Scientist: How does an antibody grip a site where greasy side chains lie among charges and exposed backbone? The target is a pyridine nucleotide-disulfide oxidoreductase from Mycobacteriaceae, possibly just one domain.

The target sequence is: MISADDVRGLLRSDEKDAVLVVIEGRAEVIGAGKLASADYRGALEVVSRDDLVRRIGESPSEREVDEQAAQLDTAVSELGG

The starting antibody Fv is: VH: QVQLVQSGAEVKKPGSSVKVSCKASGGSSSSHSISWVRQAPGQGLEWMGWIIVLYQTTNYAQKFQGRVIITADESSNTAYMELNSLKSEDTAVYYCAKVSEPDPGDYDSPGPSGFAIWGQGTMVTVSS VL: DIVLTQTPLSLPVSLGDQASISCRSSQSLQNSNGEDRLHWYLQKPGQSPKLLIYKVSNLASGVPDRFSGSGSGTDFTLKISRVEAEDLGVYFCSQLDEKLRRTFGAGTKLELK

Structure prediction before any mutation:
Amino acid sequence: MISADDVRGLLRSDEKDAVLVVIEGRAEVIGAGKLASADYRGALEVVSRDDLVRRIGESPSEREVDEQAAQLDTAVSELGG
Amino acid sequence: QVQLVQSGAEVKKPGSSVKVSCKASGGSSSSHSISWVRQAPGQGLEWMGWIIVLYQTTNYAQKFQGRVIITADESSNTAYMELNSLKSEDTAVYYCAKVSEPDPGDYDSPGPSGFAIWGQGTMVTVSS
Amino acid sequence: DIVLTQTPLSLPVSLGDQASISCRSSQSLQNSNGEDRLHWYLQKPGQSPKLLIYKVSNLASGVPDRFSGSGSGTDFTLKISRVEAEDLGVYFCSQLDEKLRRTFGAGTKLELK
Repeated sequence: MISADDVRGLLRSDEKDAVLVVIEGRAEVIGAGKLASADYRGALEVVSRDDLVRRIGESPSEREVDEQAAQLDTAVSELGG
Repeated sequence: QVQLVQSGAEVKKPGSSVKVSCKASGGSSSSHSISWVRQAPGQGLEWMGWIIVLYQTTNYAQKFQGRVIITADESSNTAYMELNSLKSEDTAVYYCAKVSEPDPGDYDSPGPSGFAIWGQGTMVTVSS
Repeated sequence: DIVLTQTPLSLPVSLGDQASISCRSSQSLQNSNGEDRLHWYLQKPGQSPKLLIYKVSNLASGVPDRFSGSGSGTDFTLKISRVEAEDLGVYFCSQLDEKLRRTFGAGTKLELK
């Protein structure tokens, strides 16, 4: 469900206060302001760009990105997702 | 075979706080998410919230918003649930729980989405 | 929050009886993938809850096939074809929503007549 492309998308997003969410069975990168919108009322926030950068830096290796994607996917699965 | 082991029973006065621990052990890797559920004596189950350990992302039931704080220490594989401003109606057994890990050879089909793994429970009694 | 209403709240039985427990939700539980994330647990006195059935009809590991689950949308049923002594206790239904939040039914106590 959460892929390396999603993690890369979060790191590279131009959105203000970007977050990675899960909505309707898919991962998506949005600006945090959209969490209050009707279109994203059902969205589950998984991680913010700031928190991701704090953990793996601004220019992580491909391996680091793959590891974060796998760990986040597992975390959502362990909640029932 | 992940096991969840919780801290021991506690007796608290109204207005104080309690912090219950839940240590995950066994299994092939660290737990990535932990959920908390409570049960008042003779009553049903109430979901309190969960945490994504890696980033400390939390989600709380509305009833507990503002009073519950769920945290985790990734290095010790331990999650914590803190409940503040205790009242007598907070007397309950507090459980940590998680969904089971996916089968090793079938990671594209995750396991059950229900709580298959539960801690032994921690009785918290709030009385004056 | 999604409210789950279980009926009956108490179900007296004799060993060998068929048993049926209902769980009704305040809104459809069907998610965007067409799945109903409705689960059943059994709790015996002094024990943690035990997962019996997940996603309506899937038996959890080690659960005997005398247990079955059915339903969709807002109406769900757990059945025991022949009650054994080890089946006595309190049964809870539970739902998982799109934000991975959960609620539980109030429970149904399966007890001897």

Colleague: It has to cover Leu44, Val46, Ala75 and Leu79 while accommodating Arg55 and Glu78. The structures and binding effects here are all computed, and may be mistaken. Numbering runs sequentially along each chain. Antibody residues are marked heavy or light; the rest are the target's.

Scientist: Take heavy L54I with heavy E101S. The leucine rests against Arg55 and Gln71, and the glutamate sits near Glu78.

Colleague: Predicted binding is improved, and this becomes the working design. Heavy Ile54 keeps the backbone hydrogen bond to Arg55 and also reaches Leu72, while heavy Ser101 hydrogen-bonds to Glu78. Trading repulsion between acids for a hydrogen bond plausibly helps, though either swap could contribute.

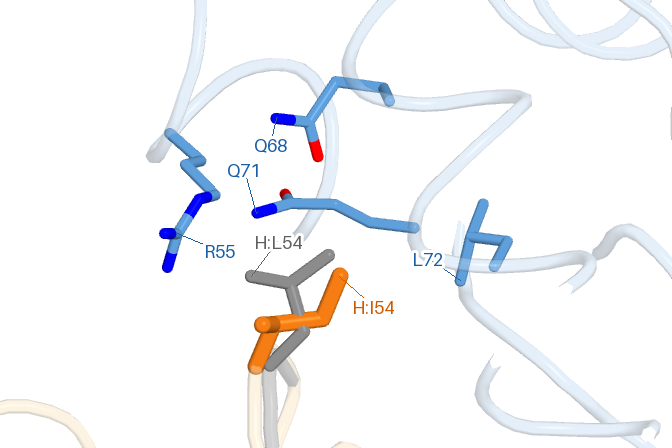
Heavy L54I is shown near Arg55, Gln71 and Leu72, with the old side chain gray, the new one orange and target residues blue. These views use one predicted model apiece and draw its polar contacts as dashes; only those that persist from model to model count as bonds in the text.

Scientist: What about heavy I52L and light E98L? The isoleucine covers Val46, Ala75 and Leu79; the glutamate touches Gly42.

Colleague: This variant is a poorer predicted binder. Both leucines keep those partners, but heavy Ile54 loses Leu72 and light Lys99 loses its hydrogen bond to the Arg41 backbone. Altered side-chain shape may unsettle the neighbors.

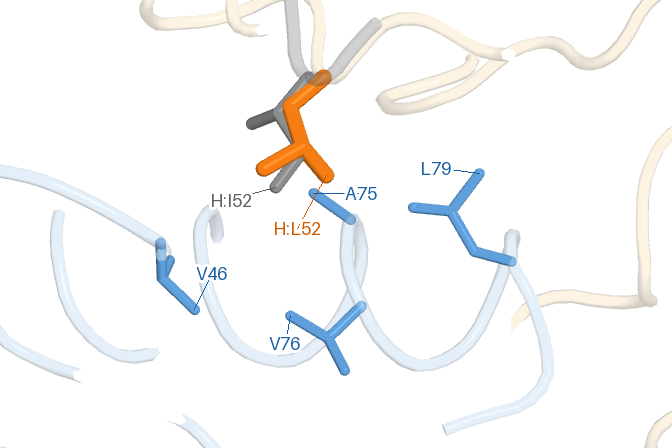
Heavy I52L appears with Val46, Ala75 and Leu79.

Scientist: Suppose that isoleucine takes a charge, heavy I52E, alongside heavy S113R, where serine lies against Gly80.

Colleague: Predicted binding is reduced. Heavy Glu52 retains only Ala75, the arginine merely grazes Gly80 and Gly81, and heavy Thr57 loses its hydrogen bond to the Val46 backbone. A carboxylate probably pays to shed water on this nonpolar patch.

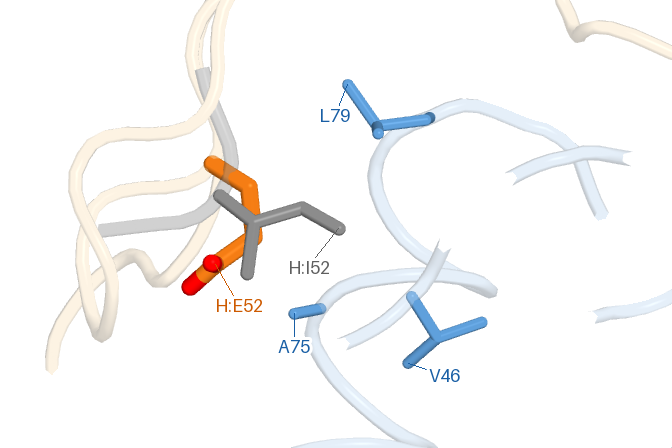
Heavy I52E is drawn beside Val46, Ala75 and Leu79.

Scientist: Now heavy S33N, I52A and S113E, revisiting those two sites. Heavy Ser33 hydrogen-bonds to the Ala75 backbone and nestles against Glu78 and Leu79.

Colleague: The combination is computed to be strongly unfavorable. The asparagine bonds to Glu78 but gives up Ala75, the alanine only skims Leu79, and the glutamate hardly reaches Gly80. Heavy His32 also leaves the helix at Gln71, Thr74 and Ala75. Alanine likely leaves the nonpolar patch underfilled.

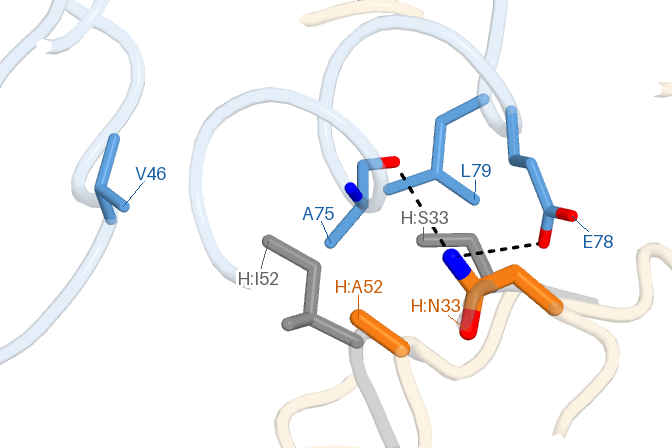
Heavy S33N and I52A are shown with Val46, Ala75, Glu78 and Leu79.

Scientist: How about heavy S30W, Y55H and V99L? The serine brushes Glu78. The tyrosine lies among Val47, Asp51, Leu52, Arg55 and Leu72 and hydrogen-bonds to Gln68. The valine touches Glu78 and Leu79, with a backbone-to-backbone bond to Glu78.

Colleague: That scores below the working design. Histidine keeps the tyrosine's partners except Asp51, leucine loses the backbone bond, and tryptophan still only brushes Glu78. Those losses may outweigh new bonds to Glu78 from heavy His32 and Ser33.

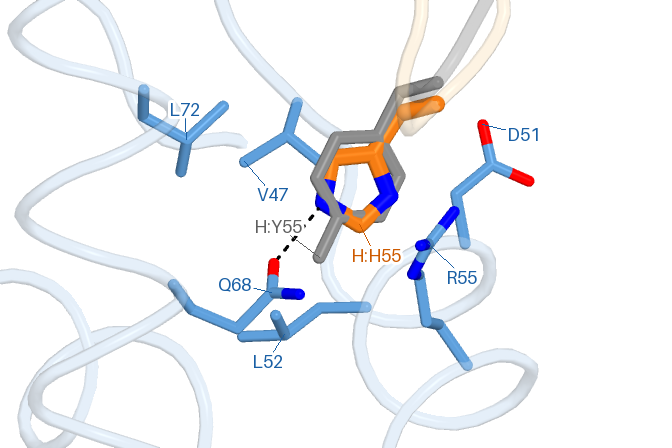
Heavy Y55H sits among Val47, Asp51, Leu52, Arg55, Gln68 and Leu72.

Scientist: Consider heavy S33R, replacing the serine beside Ala75 and Glu78, with heavy I54L, restoring leucine by Arg55, Gln71 and Leu72.

Colleague: Predicted binding is sharply reduced, and the antibody shifts. The arginine bonds to the Ala75 and Ser77 backbones without pairing with Glu78, and heavy Trp50 and Ile52 lose Leu79. The leucine lacks the Arg55 backbone bond it made at the start, so I suspect the arginine's bulk displaces things.

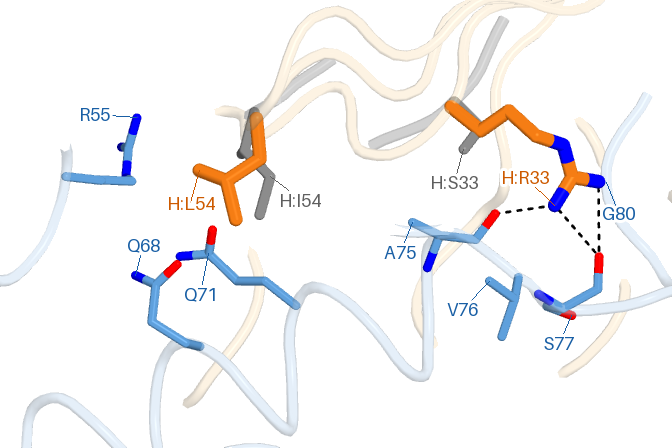
Heavy S33R and I54L appear near Arg55, Gln71, Ala75 and Ser77.

Scientist: And heavy S33T, I52F and N59Q? The first two positions share Ala75 and Leu79, while the asparagine just skims Leu44.

Colleague: It is a much poorer predicted binder. Threonine bonds to Glu78 but loses the Ala75 hydrogen bond, phenylalanine trades Leu79 for Leu72, and glutamine makes no lasting contact. New bonds to Gly81 form elsewhere, but heavy His32 loses its backbone bond to Glu78. Extra volume may spoil a close fit.

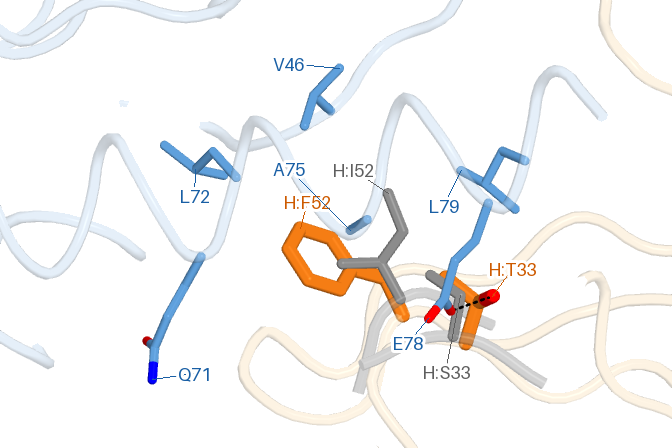
Heavy S33T and I52F are drawn with Val46, Leu72, Ala75, Glu78 and Leu79.

Scientist: Try heavy I52D on the nonpolar patch, heavy V99W at the Glu78 backbone bond, and light K99R, where lysine touches Gly42 and Ala43 and bonds to the Arg41 backbone.

Colleague: This scores far below the working design. The binding position changes, and none of the new residues holds onto the target. A buried charge and an oversized ring are both plausible causes, but they can't be separated here.

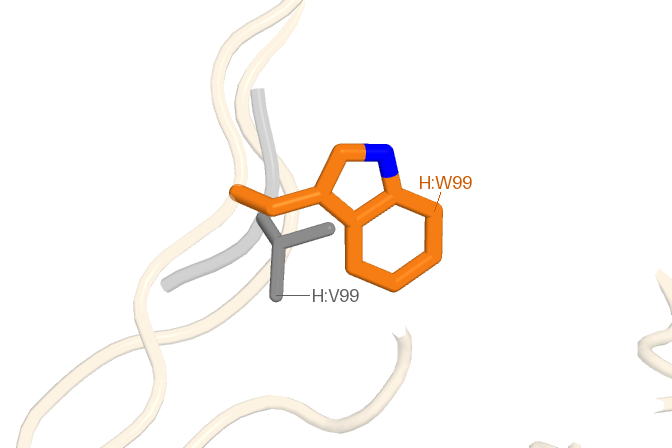
Heavy V99W is shown with the old binder laid onto the new pose, and no target residue is near enough to draw.

Scientist: What happens with heavy S33Y and W50V? The serine sits against Ala75, Glu78 and Leu79, and the tryptophan spans Leu44 and Leu79.

Colleague: The pair is computed to be highly unfavorable. No reliable arrangement of the complex emerges, so new contacts can't be read. Tyrosine could crowd the helix, while valine could leave the leucines uncovered.

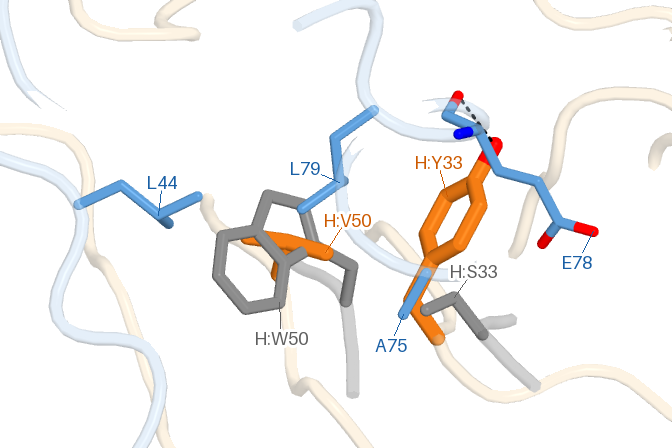
Heavy S33Y and W50V appear with Leu44, Ala75, Glu78 and Leu79.

Scientist: Next, heavy S30N, heavy S100L and light L100A. Heavy Ser30 grazes Glu78, heavy Ser100 has no regular partner, and light Leu100 touches Leu44, Leu79 and Gly81.

Colleague: This is a better predicted binder, so all three swaps join the working design. The alanine keeps only Leu79, and neither new heavy residue engages the target. Heavy Thr57 gains Glu45 and heavy Val99 gains Gly80, while other contacts lapse, including heavy Ile54 with Leu72. The smaller side chain may let the interface settle, but the contacts don't clearly explain the gain.

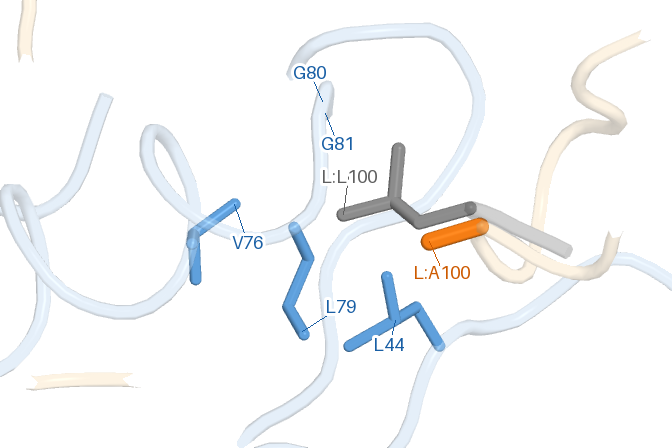
Light L100A is drawn beside Leu44, Leu79 and Gly81.

Scientist: From there, heavy W50M and I52W? Both old residues touch Leu79, with the tryptophan also on Leu44 and the isoleucine on Val46 and Ala75.

Colleague: Predicted binding is greatly reduced. Methionine makes no stable contact. The new tryptophan keeps the isoleucine's partners and adds Val76, but the antibody moves and heavy His32 loses Gln71, Thr74 and its Glu78 backbone bond. Being hydrophobic apparently isn't enough without the matching shape.

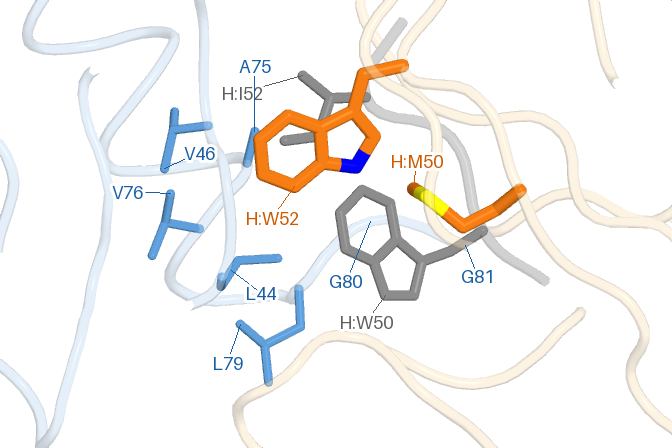
Heavy W50M and I52W are shown with Leu44, Val46, Ala75, Val76 and Leu79.

Scientist: Then heavy I51L, T57L and S113R. The isoleucine hardly meets Leu79, the threonine lies along Glu45 and Val46 and bonds to the Val46 backbone, and the serine touches Gly80.

Colleague: The variant scores well below the working design. Heavy Leu57 retains Val46 contact but has no hydroxyl for the bond. Heavy Leu51 sits clear of the target, and the arginine only grazes Gly81. Leaving that strand's backbone unpartnered is one likely cost.

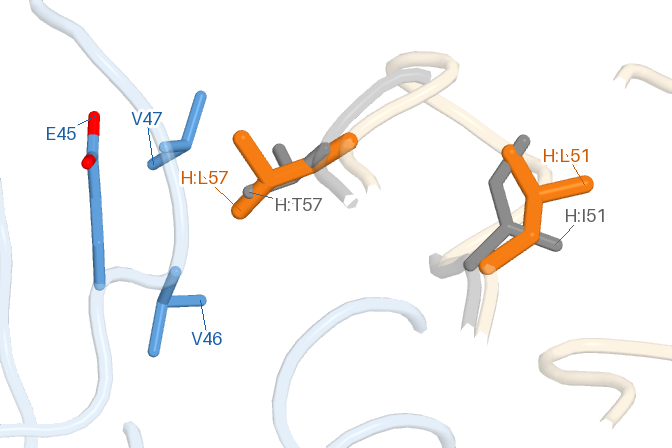
Heavy T57L and I51L appear beside Glu45, Val46 and Val47.

Scientist: What of heavy S101H and light A100I? The serine hydrogen-bonds to Glu78, and the alanine touches Leu79.

Colleague: Together they are computed to be unfavorable. Histidine leans on Thr74 and Glu78 without the hydrogen bond. Isoleucine adds Leu44, Gly80 and Gly81, while heavy Thr57 loses Glu45. The broader contact seemingly can't repay the missing bond, or is itself too bulky.

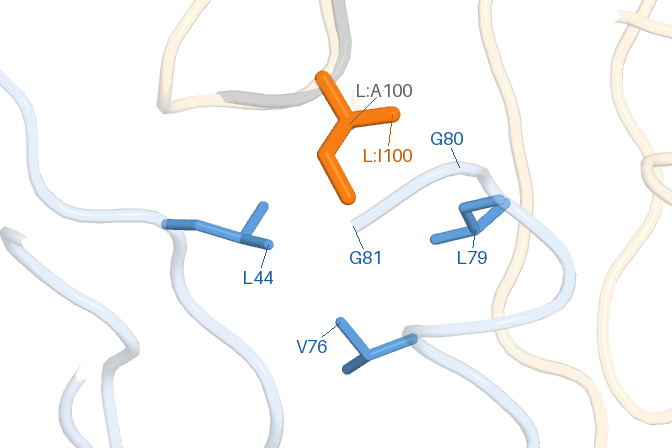
Light A100I is drawn with Leu44, Leu79, Gly80 and Gly81.

Scientist: And light N31D, E35D and A60F? None of the old residues consistently touches the target.

Colleague: Predicted binding is essentially unchanged, and the working design stays. The replacements make no consistent contact either, which probably explains it.

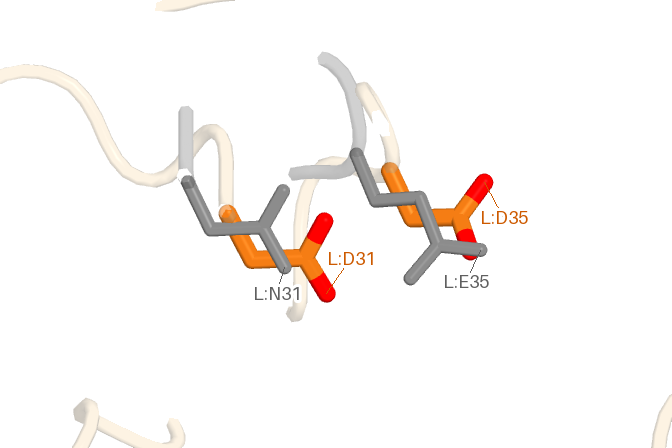
Light N31D and E35D are shown, with no target residue close enough to draw.

Scientist: Take heavy Y55R, heavy V99I and light K99R. The tyrosine lies between Val47, Leu52, Arg55 and Leu72, the valine bonds to the Glu78 backbone, and the lysine to Arg41's.

Colleague: That makes a far poorer predicted binder. Heavy Arg55 bonds to the Asp51 backbone but abandons Leu52, Leu72 and Gln68, and brings positive charge beside the target's Arg55. Both other swaps lose their backbone bonds. Repulsion and lost bonds probably add up.

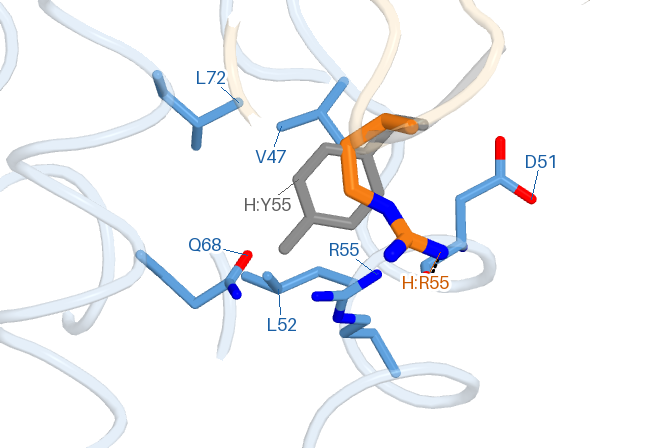
Heavy Y55R sits near Val47, Asp51, Leu52, Arg55, Gln68 and Leu72.

Scientist: Which design comes out best overall?

Colleague: The one carrying heavy S30N, L54I, S100L and E101S with light L100A. It is a better predicted binder than the start, with a confidently modelled interface.

Its sequence is: VH: QVQLVQSGAEVKKPGSSVKVSCKASGGSSNSHSISWVRQAPGQGLEWMGWIIVIYQTTNYAQKFQGRVIITADESSNTAYMELNSLKSEDTAVYYCAKVLSPDPGDYDSPGPSGFAIWGQGTMVTVSS VL: DIVLTQTPLSLPVSLGDQASISCRSSQSLQNSNGEDRLHWYLQKPGQSPKLLIYKVSNLASGVPDRFSGSGSGTDFTLKISRVEAEDLGVYFCSQLDEKARRTFGAGTKLELK

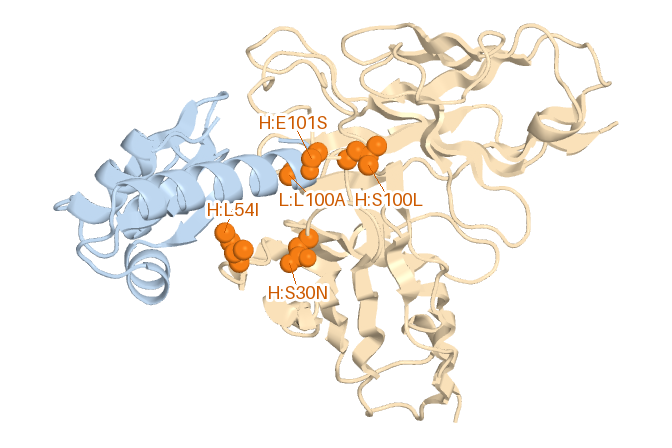
The whole final complex shows the target in pale blue, the binder in pale orange and the side chains changed from the start as orange spheres.

Scientist: So what does this target want?

Colleague: Since the swaps come in groups, individual preferences are inferences. The predictions favor fitted nonpolar cover over Leu44, Val46, Ala75 and Leu79, from heavy Trp50 and Ile52, with a small alanine at light 100. Around Arg55 they favor heavy Ile54, the aromatic heavy Tyr55 and a salt bridge from heavy Glu74.

Glu78 suits small hydrogen-bonding serines at heavy 33 and 101, a salt bridge from heavy Lys98, and backbone bonds from heavy His32 and Val99. Heavy Thr57 and light Lys99 and Arg102 satisfy exposed target backbone, while the small heavy Ser113 fits against Gly80.

The predictions argue against enlarging heavy 33, putting charge or a different shape at heavy 52, placing like charges beside Glu78 or Arg55, and trading these hydrogen bonds for bulk.